Our target was the BTB/POZ domain-containing protein At4g08455 from Arabidopsis thaliana.

Its sequence, as modelled: MRCISCREEYLPRNAGTCKECYVEAGETEEELKREIDDLKAKVAFLRLSSSLDHGTSSTSRSFTDVVLIASEDNAGSPPIPAHKSVLVSRSPVFKAMLENEMEESLSGTIKISDVSYDALRTFVYYLYTAEACLDEQMACDLLVMSEKYQVKHLKSYCERFLVTKLSPDNSLMTYAFAHQHNAKHVLDAALSQIVENMDKLTKREEYMELVEKDPRLIVEIYEAYLSKQVNTAAGGTSTSKTS

The starting antibody Fv, numbered sequentially along each chain: VH: EVQLVESGAEVKKPGSSVKVSCKASGGTFSSYAISWVRQAPGQGLEWMGRIIPIFGTAKYAQKFQGRVTITADESTSTAYMELSSLRSEDTAVYYCARSPLWYFKHGFDYWGQGTTVTVSS VL: QSALTQPASVSGSLGQSVTISCTGTSSDVGGHNYVSWYQQHPGKAPNLMIYDVSKRSGVSNRFSGSKSGNTASLTISGLQAEDEADYYCSSYTSSSKYVFGGGTKLTVL

Co-folded model of the target and the binder:
């Protein structure tokens, strides 16, 4: 009988779960409980900012004082109304823009020319709720926006999503993408994948394409590989740098 | 939503060149590759080549090596395919299609509307 | 010439199932490379139905893909009139190139 979790064979005492996977499931449950508590704290923080009206007013639905416009190609996207107080509290870039800049602060209009309407709408929704429905494309788009507007929580959220989509087949391109957009968590995950599959990946044509793009990225891969070899040689010879 | 819009239909003489554009919108251009696929009247699909904008490099099908050049301009999110030394058998619909980096090897999830290129004297 | 071999045509009656084969080599279909399937109606661009063995989001559960050795298969169950189209397989090869099959015309009887 095979364990449904780890696929290892075991005696049929537990309904498809071996003893080792049962213990690991308990440890995973505790990790998830801690993560849930962290997320609850984040939600409470966000709701404090958005619930300052206490909900006692019958008229307080929309005291918006700024609009954001996705001006990607004169498509005429609808303006997205928002509150300056929310933008400023979530983004140092919007804080600098709205507290110190004359045009955006006076006009009440922020034009953002490098995003789609759907990406901008999802970005603003995240600033209010800490929620975004991600697919692979939205995660890339919001990652770029979160870097530009320094919304670190959203950037981490997008990075965690993209890490779940990482595979050996996309690791070289994902590495280049993460390097270009300063996505440290994605970069580290892609680098780990490359190092673990180095004998296969260095033979692929995409590897040579990466060399042609920027040989310094290759140096980083090899430095990570050497660091892993040193760490796994604990208690052995510490001077073996033969390859 | 990702959308690929190609340039308009072209009529060309044998021996000339054609350059077809493919404007991508609704996504981060550095997060995917663009392929060019053609289809002659009544015939099947034929992959011509692709470019990976994040690398800036192109690969071509052997049949088109030396006649096709595929480029990309990240600042305009536009890919280009240029086919030289045109012959009558190059009469076809030319599609651009994208492969996102997370499913790079899995196929083409969005396609342009196709550009008809007619080669006749 | 196409690198992947498909039957020129297949047919089936409404409500039945059909399977379209796509045969390649160890350097494409059989080399741990991904196989995708496209549906093309006349005058339209191809539409991705299956990437590897996974169905694209929004595609009917009647479509499924499988692969064994050097052969990939697209199975369409519960045939409907709108399934009448041309079907193409493609594979990403070991040399970082894509190849298409010759196409299969599906006729719904």

Every structure and binding outcome here came from prediction, and none was measured.

The first step, heavy W102→F with heavy Y103→R, left the predicted hold on the target slightly tighter than at the start. In CDR-H3, the tryptophan had rested against target E136, Q137 and C140. The smaller phenylalanine gave up Q137 but reached L162, K165 and T174, perhaps a snugger fit. The arginine lost the tyrosine's hydrogen bond to target E136. Both substitutions entered the working design, our best so far.

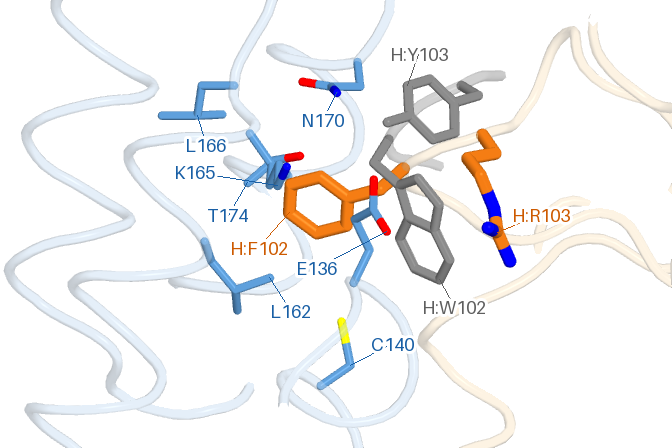
Heavy W102→F and Y103→R, old side chains gray and new ones orange, with target residues including E136, C140 and L162 in blue. In every panel, a dashed line is a polar contact in that particular model; the text goes by what most predictions agree on, which may be fewer bonds.

Next, heavy A33→T, heavy R103→Y and light Y98→W were predicted to render the binder slightly more potent at binding. The tyrosine recovered its hydrogen bond to target E136, the CDR-H1 threonine grazed target M173, and light 98 made no lasting contact before or after. All were carried forward, with the credit shared.

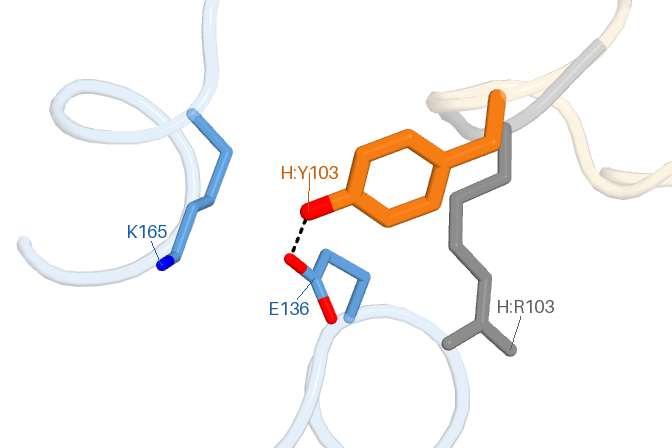
Heavy R103→Y beside target E136 and K165.

From heavy T33→M with light S94→D, no effect on affinity was expected. Methionine settled against target M173, while the CDR-L3 aspartate found no partner. Elsewhere, heavy K59 lost its salt bridge to target E205, so gains and losses may have cancelled. Neither substitution was kept.

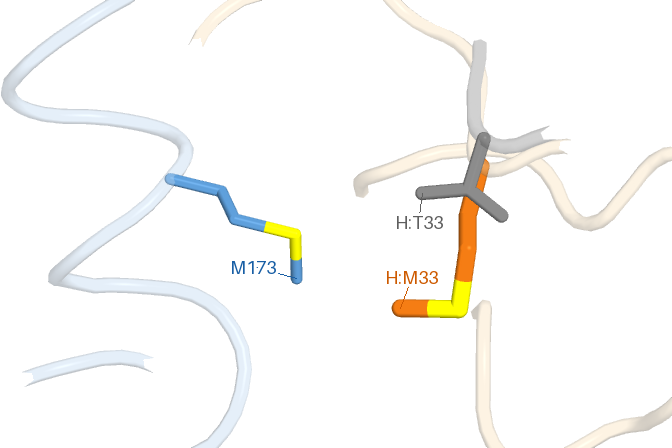
Heavy T33→M beside target M173.

Heavy G27→H, S30→V and I52→W left the modelled hold looser than the working design's, and were dropped. In CDR-H1, histidine gained a hydrogen bond to target D141, but valine, lacking a hydroxyl, lost the one to H181. In CDR-H2, tryptophan spread beyond target M173 onto E205, E206 and E209, and the salt bridge from heavy R50 to that last glutamate disappeared. The large ring may have crowded it out.

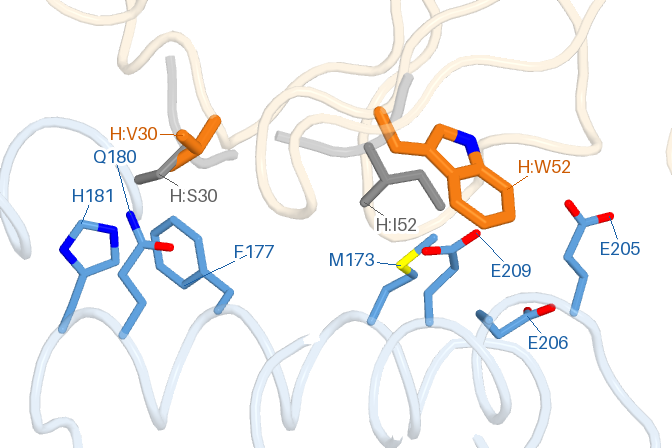
Heavy I52→W and S30→V with target residues including M173, H181 and E209.

Light N33→K with light S94→D made for about equally potent predicted binding. The CDR-L1 lysine, like the asparagine before it, had no stable partner, and the aspartate only brushed target R204. These charges probably sat too far out to matter, and the working design stood.

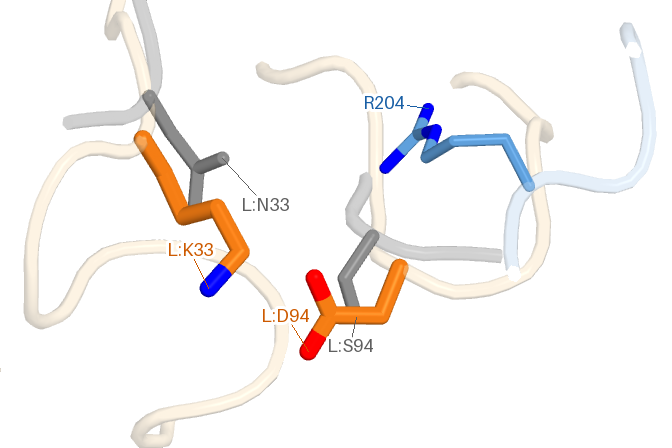
Light S94→D and N33→K with target R204.

For heavy T33→Y alone, the computed effect on affinity was slightly detrimental, so threonine stayed. The faint contact with target M173 vanished, and heavy F55 and T57 came away from target E206 and E212, respectively. Since flexible methionine had been tolerated here, the trouble may have been the ring's rigid bulk.

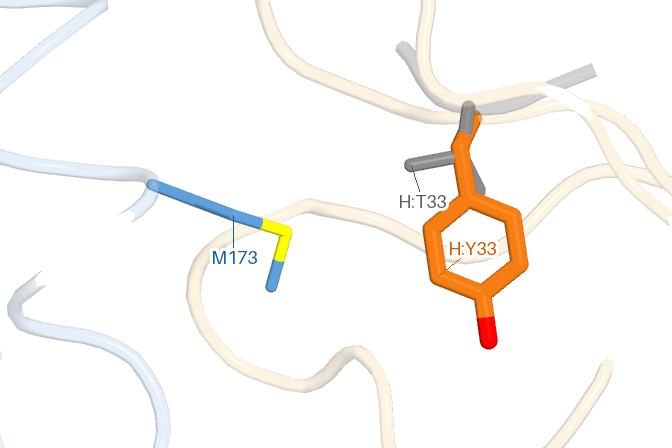
Heavy T33→Y with target M173.

Light S94→D by itself left the predicted hold about as it was. Neither serine nor aspartate engaged the target steadily, and shifts elsewhere, including a new salt bridge from light K55 to target E136, brought no net benefit. It was not adopted at this step.

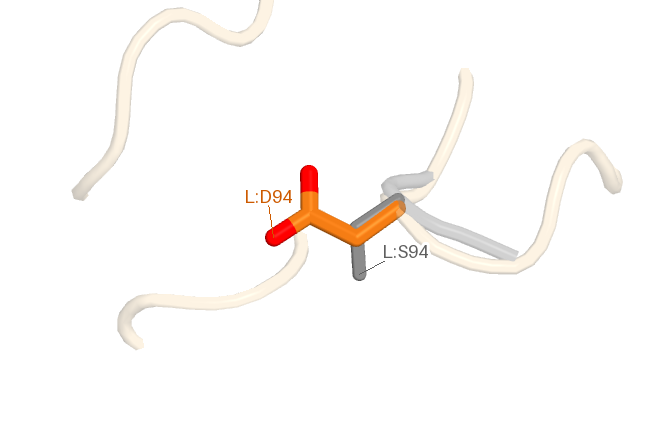
Light S94→D, with no target residue near enough to draw.

Heavy F55→L, heavy F104→Y and light S94→D were predicted to make binding slightly more potent, and gave us a new working design. Leucine in CDR-H2 kept target M173, E209, L210 and K213 but let go of L172, A176 and E206. Tyrosine in CDR-H3 lay against target M173 and E206, as phenylalanine had, and the aspartate stayed free. The contacts did not explain this gain.

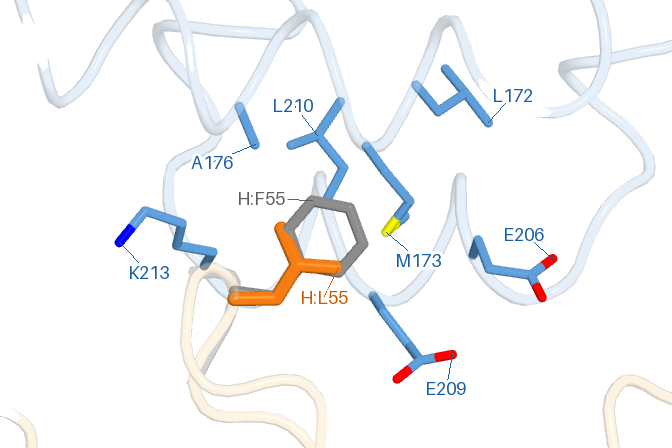
Heavy F55→L among target residues including M173, E209, L210 and K213.

The expected effect of heavy I52→H, heavy Y103→K and light S96→H on affinity was detrimental. Heavy H52 still met target M173, though a polar ring may suit that greasy side chain less than isoleucine did. The lysine replaced tyrosine's packing and hydrogen bond at target E136 with a salt bridge, and light 96 shifted from target E205 to R204. No single culprit could be isolated, and all were discarded.

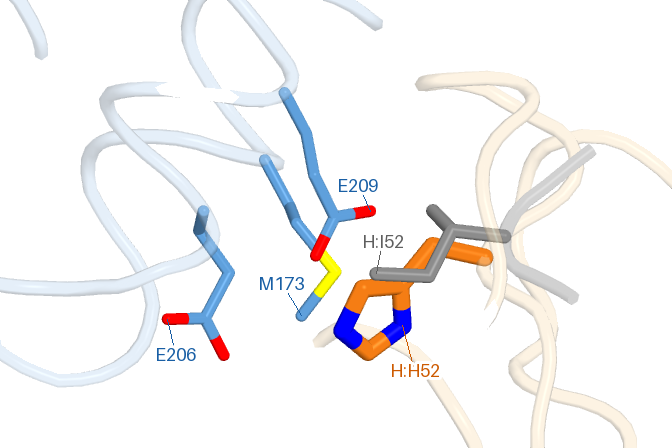
Heavy I52→H with target M173, E206 and E209.

Heavy T33→V, L55→F, K59→R and L101→I together left the modelled grip slightly tighter. Valine made nonpolar contact with target M173, which threonine had no longer been touching, and phenylalanine regained L172, A176 and E206. Arginine in CDR-H2 kept the salt bridge to target E205 and added one to E212, as its broad charged group allows. Isoleucine, like leucine, covered target M173 and F177. The whole set entered the working design.

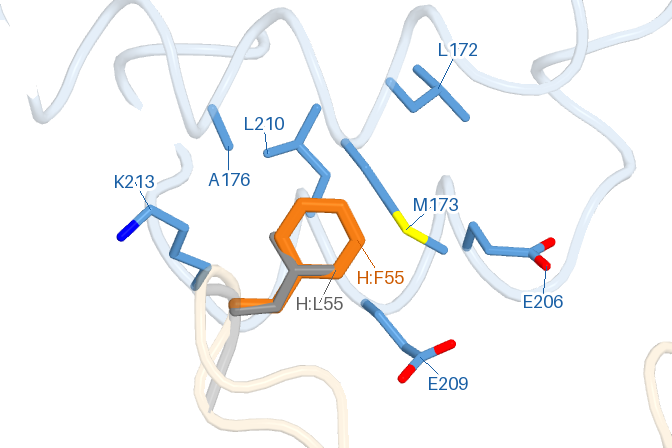
Heavy L55→F among target residues including L172, M173, A176 and E206.

With heavy V33→T, light D94→E and light K97→R, the binder was predicted to bind about as potently as the working design. Threonine preserved the packing against target M173, the longer glutamate reached target R204 for a salt bridge, and the arginine skimmed E205. Exposed salt bridges often add little, because water competes for the charges, and that may have applied here. Nothing was carried forward.

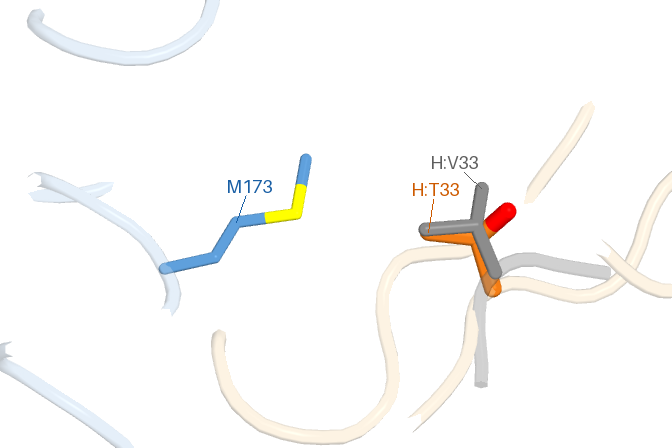
Heavy V33→T beside target M173.

For heavy V33→T with heavy Y104→W, no change in affinity was expected. Threonine again met target M173. Tryptophan still covered target M173 and E206, but exchanged tyrosine's hydrogen bonds to R204 and E206 for one to the backbone of D169. It looked like an even trade, and the working design remained.

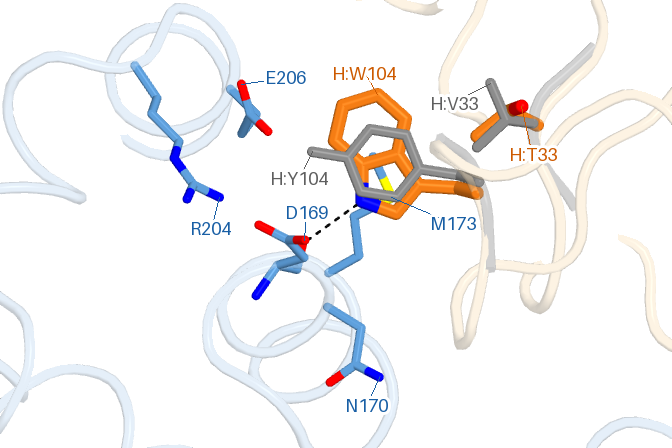
Heavy Y104→W and V33→T with target residues including D169, M173, R204 and E206.

Heavy T57→Y with light Y34→K loosened the predicted hold. In CDR-H2, tyrosine stayed against target E209 and E212 but lost threonine's hydrogen bond to E209, plausibly because its hydroxyl sat much farther from the backbone. In CDR-L1, lysine gave up a glancing contact with target D169 and formed no salt bridge there. Either could have been responsible, and both were set aside.

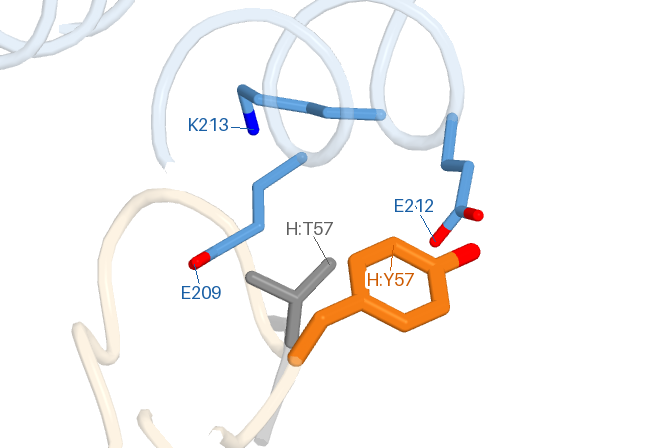
Heavy T57→Y with target E209, E212 and K213.

Heavy T28→Y alone was predicted to render binding less potent, and was rejected. This CDR-H1 threonine had hydrogen-bonded to target D141 through both backbone and side chain. Tyrosine kept the backbone bond, gained one to target D114, and spread over V115, V144 and M145. Yet the side-chain bond to D141 went, as did those from heavy R98 and Y103 to target Q137 and E136. Accommodating the ring apparently cost more than its new contacts repaid.

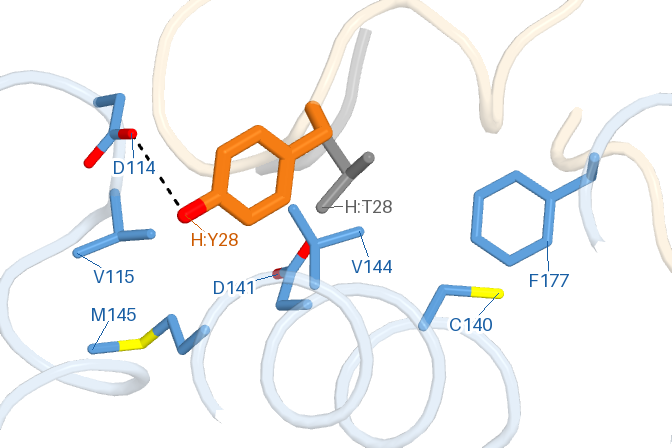
Heavy T28→Y among target residues including D114, D141, V144 and M145.

For heavy V33→T with heavy I52→M, the computed effect on affinity was unfavorable, and neither was kept. Methionine retained target M173 and reached E206, but threonine now only grazed M173, and heavy F55 lost target L172 and E206. Because heavy V33→T had appeared in neutral steps, suspicion fell on the methionine, though it was never tried alone.

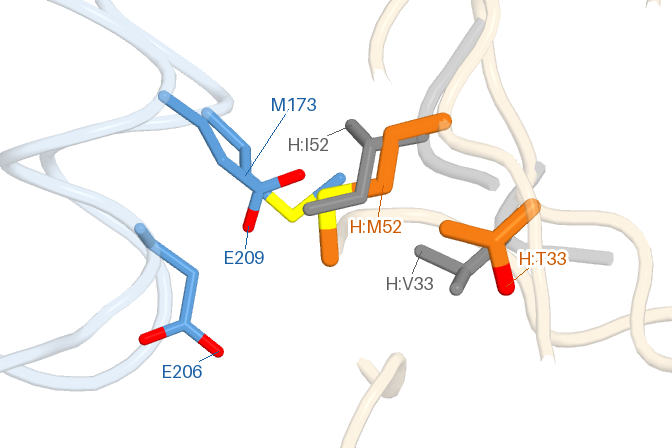
Heavy I52→M and V33→T with target M173, E206 and E209.

The best design was therefore the one from the tenth step. It carried heavy A33→V, K59→R, L101→I, W102→F and F104→Y, with light S94→D and Y98→W. Slight gains had added up to far better predicted binding than at the start, with a confidently modelled interface.

Its sequence: VH: EVQLVESGAEVKKPGSSVKVSCKASGGTFSSYVISWVRQAPGQGLEWMGRIIPIFGTARYAQKFQGRVTITADESTSTAYMELSSLRSEDTAVYYCARSPIFYYKHGFDYWGQGTTVTVSS VL: QSALTQPASVSGSLGQSVTISCTGTSSDVGGHNYVSWYQQHPGKAPNLMIYDVSKRSGVSNRFSGSKSGNTASLTISGLQAEDEADYYCSSYTDSSKWVFGGGTKLTVL

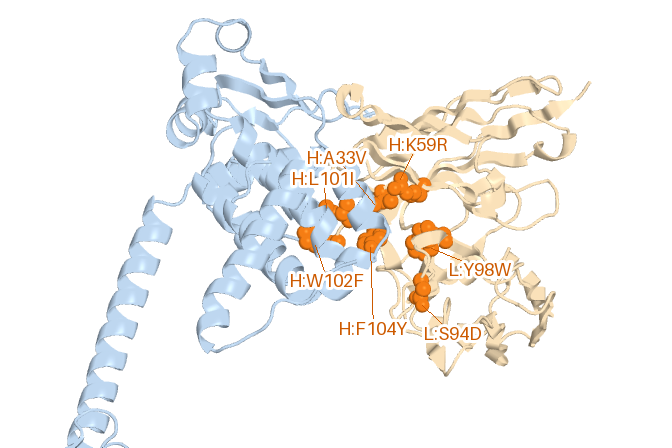
The final complex, with the target pale blue, the binder pale orange and side chains that differ from the start as orange spheres.

So what did this target want? The predictions favored an interface carried by the heavy chain, with a nonpolar center around target M173, A176 and F177. Heavy V33, I52, I54, F55 and I101 supplied it, flanked by aromatic rings at heavy 102 and 104. There was some latitude, since threonine at heavy 33, leucine at heavy 55 and tryptophan at heavy 104 were each tolerated in combination with other changes.

Around that center, they favored partners for the target's acidic residues: short hydroxyl side chains at heavy 28 and 57 for D141 and E209, tyrosine at heavy 103 for E136, and positive charges at heavy 50, 59 and 105 for E209, E205 and D169. Most of these preferences were inferred from contacts or grouped substitutions. New charges on the light chain brought no evident benefit. What the predictions argued against was tyrosine at heavy 28, more mildly at heavy 33 and possibly at heavy 57, along with replacing heavy I52, since every step that did so weakened predicted binding.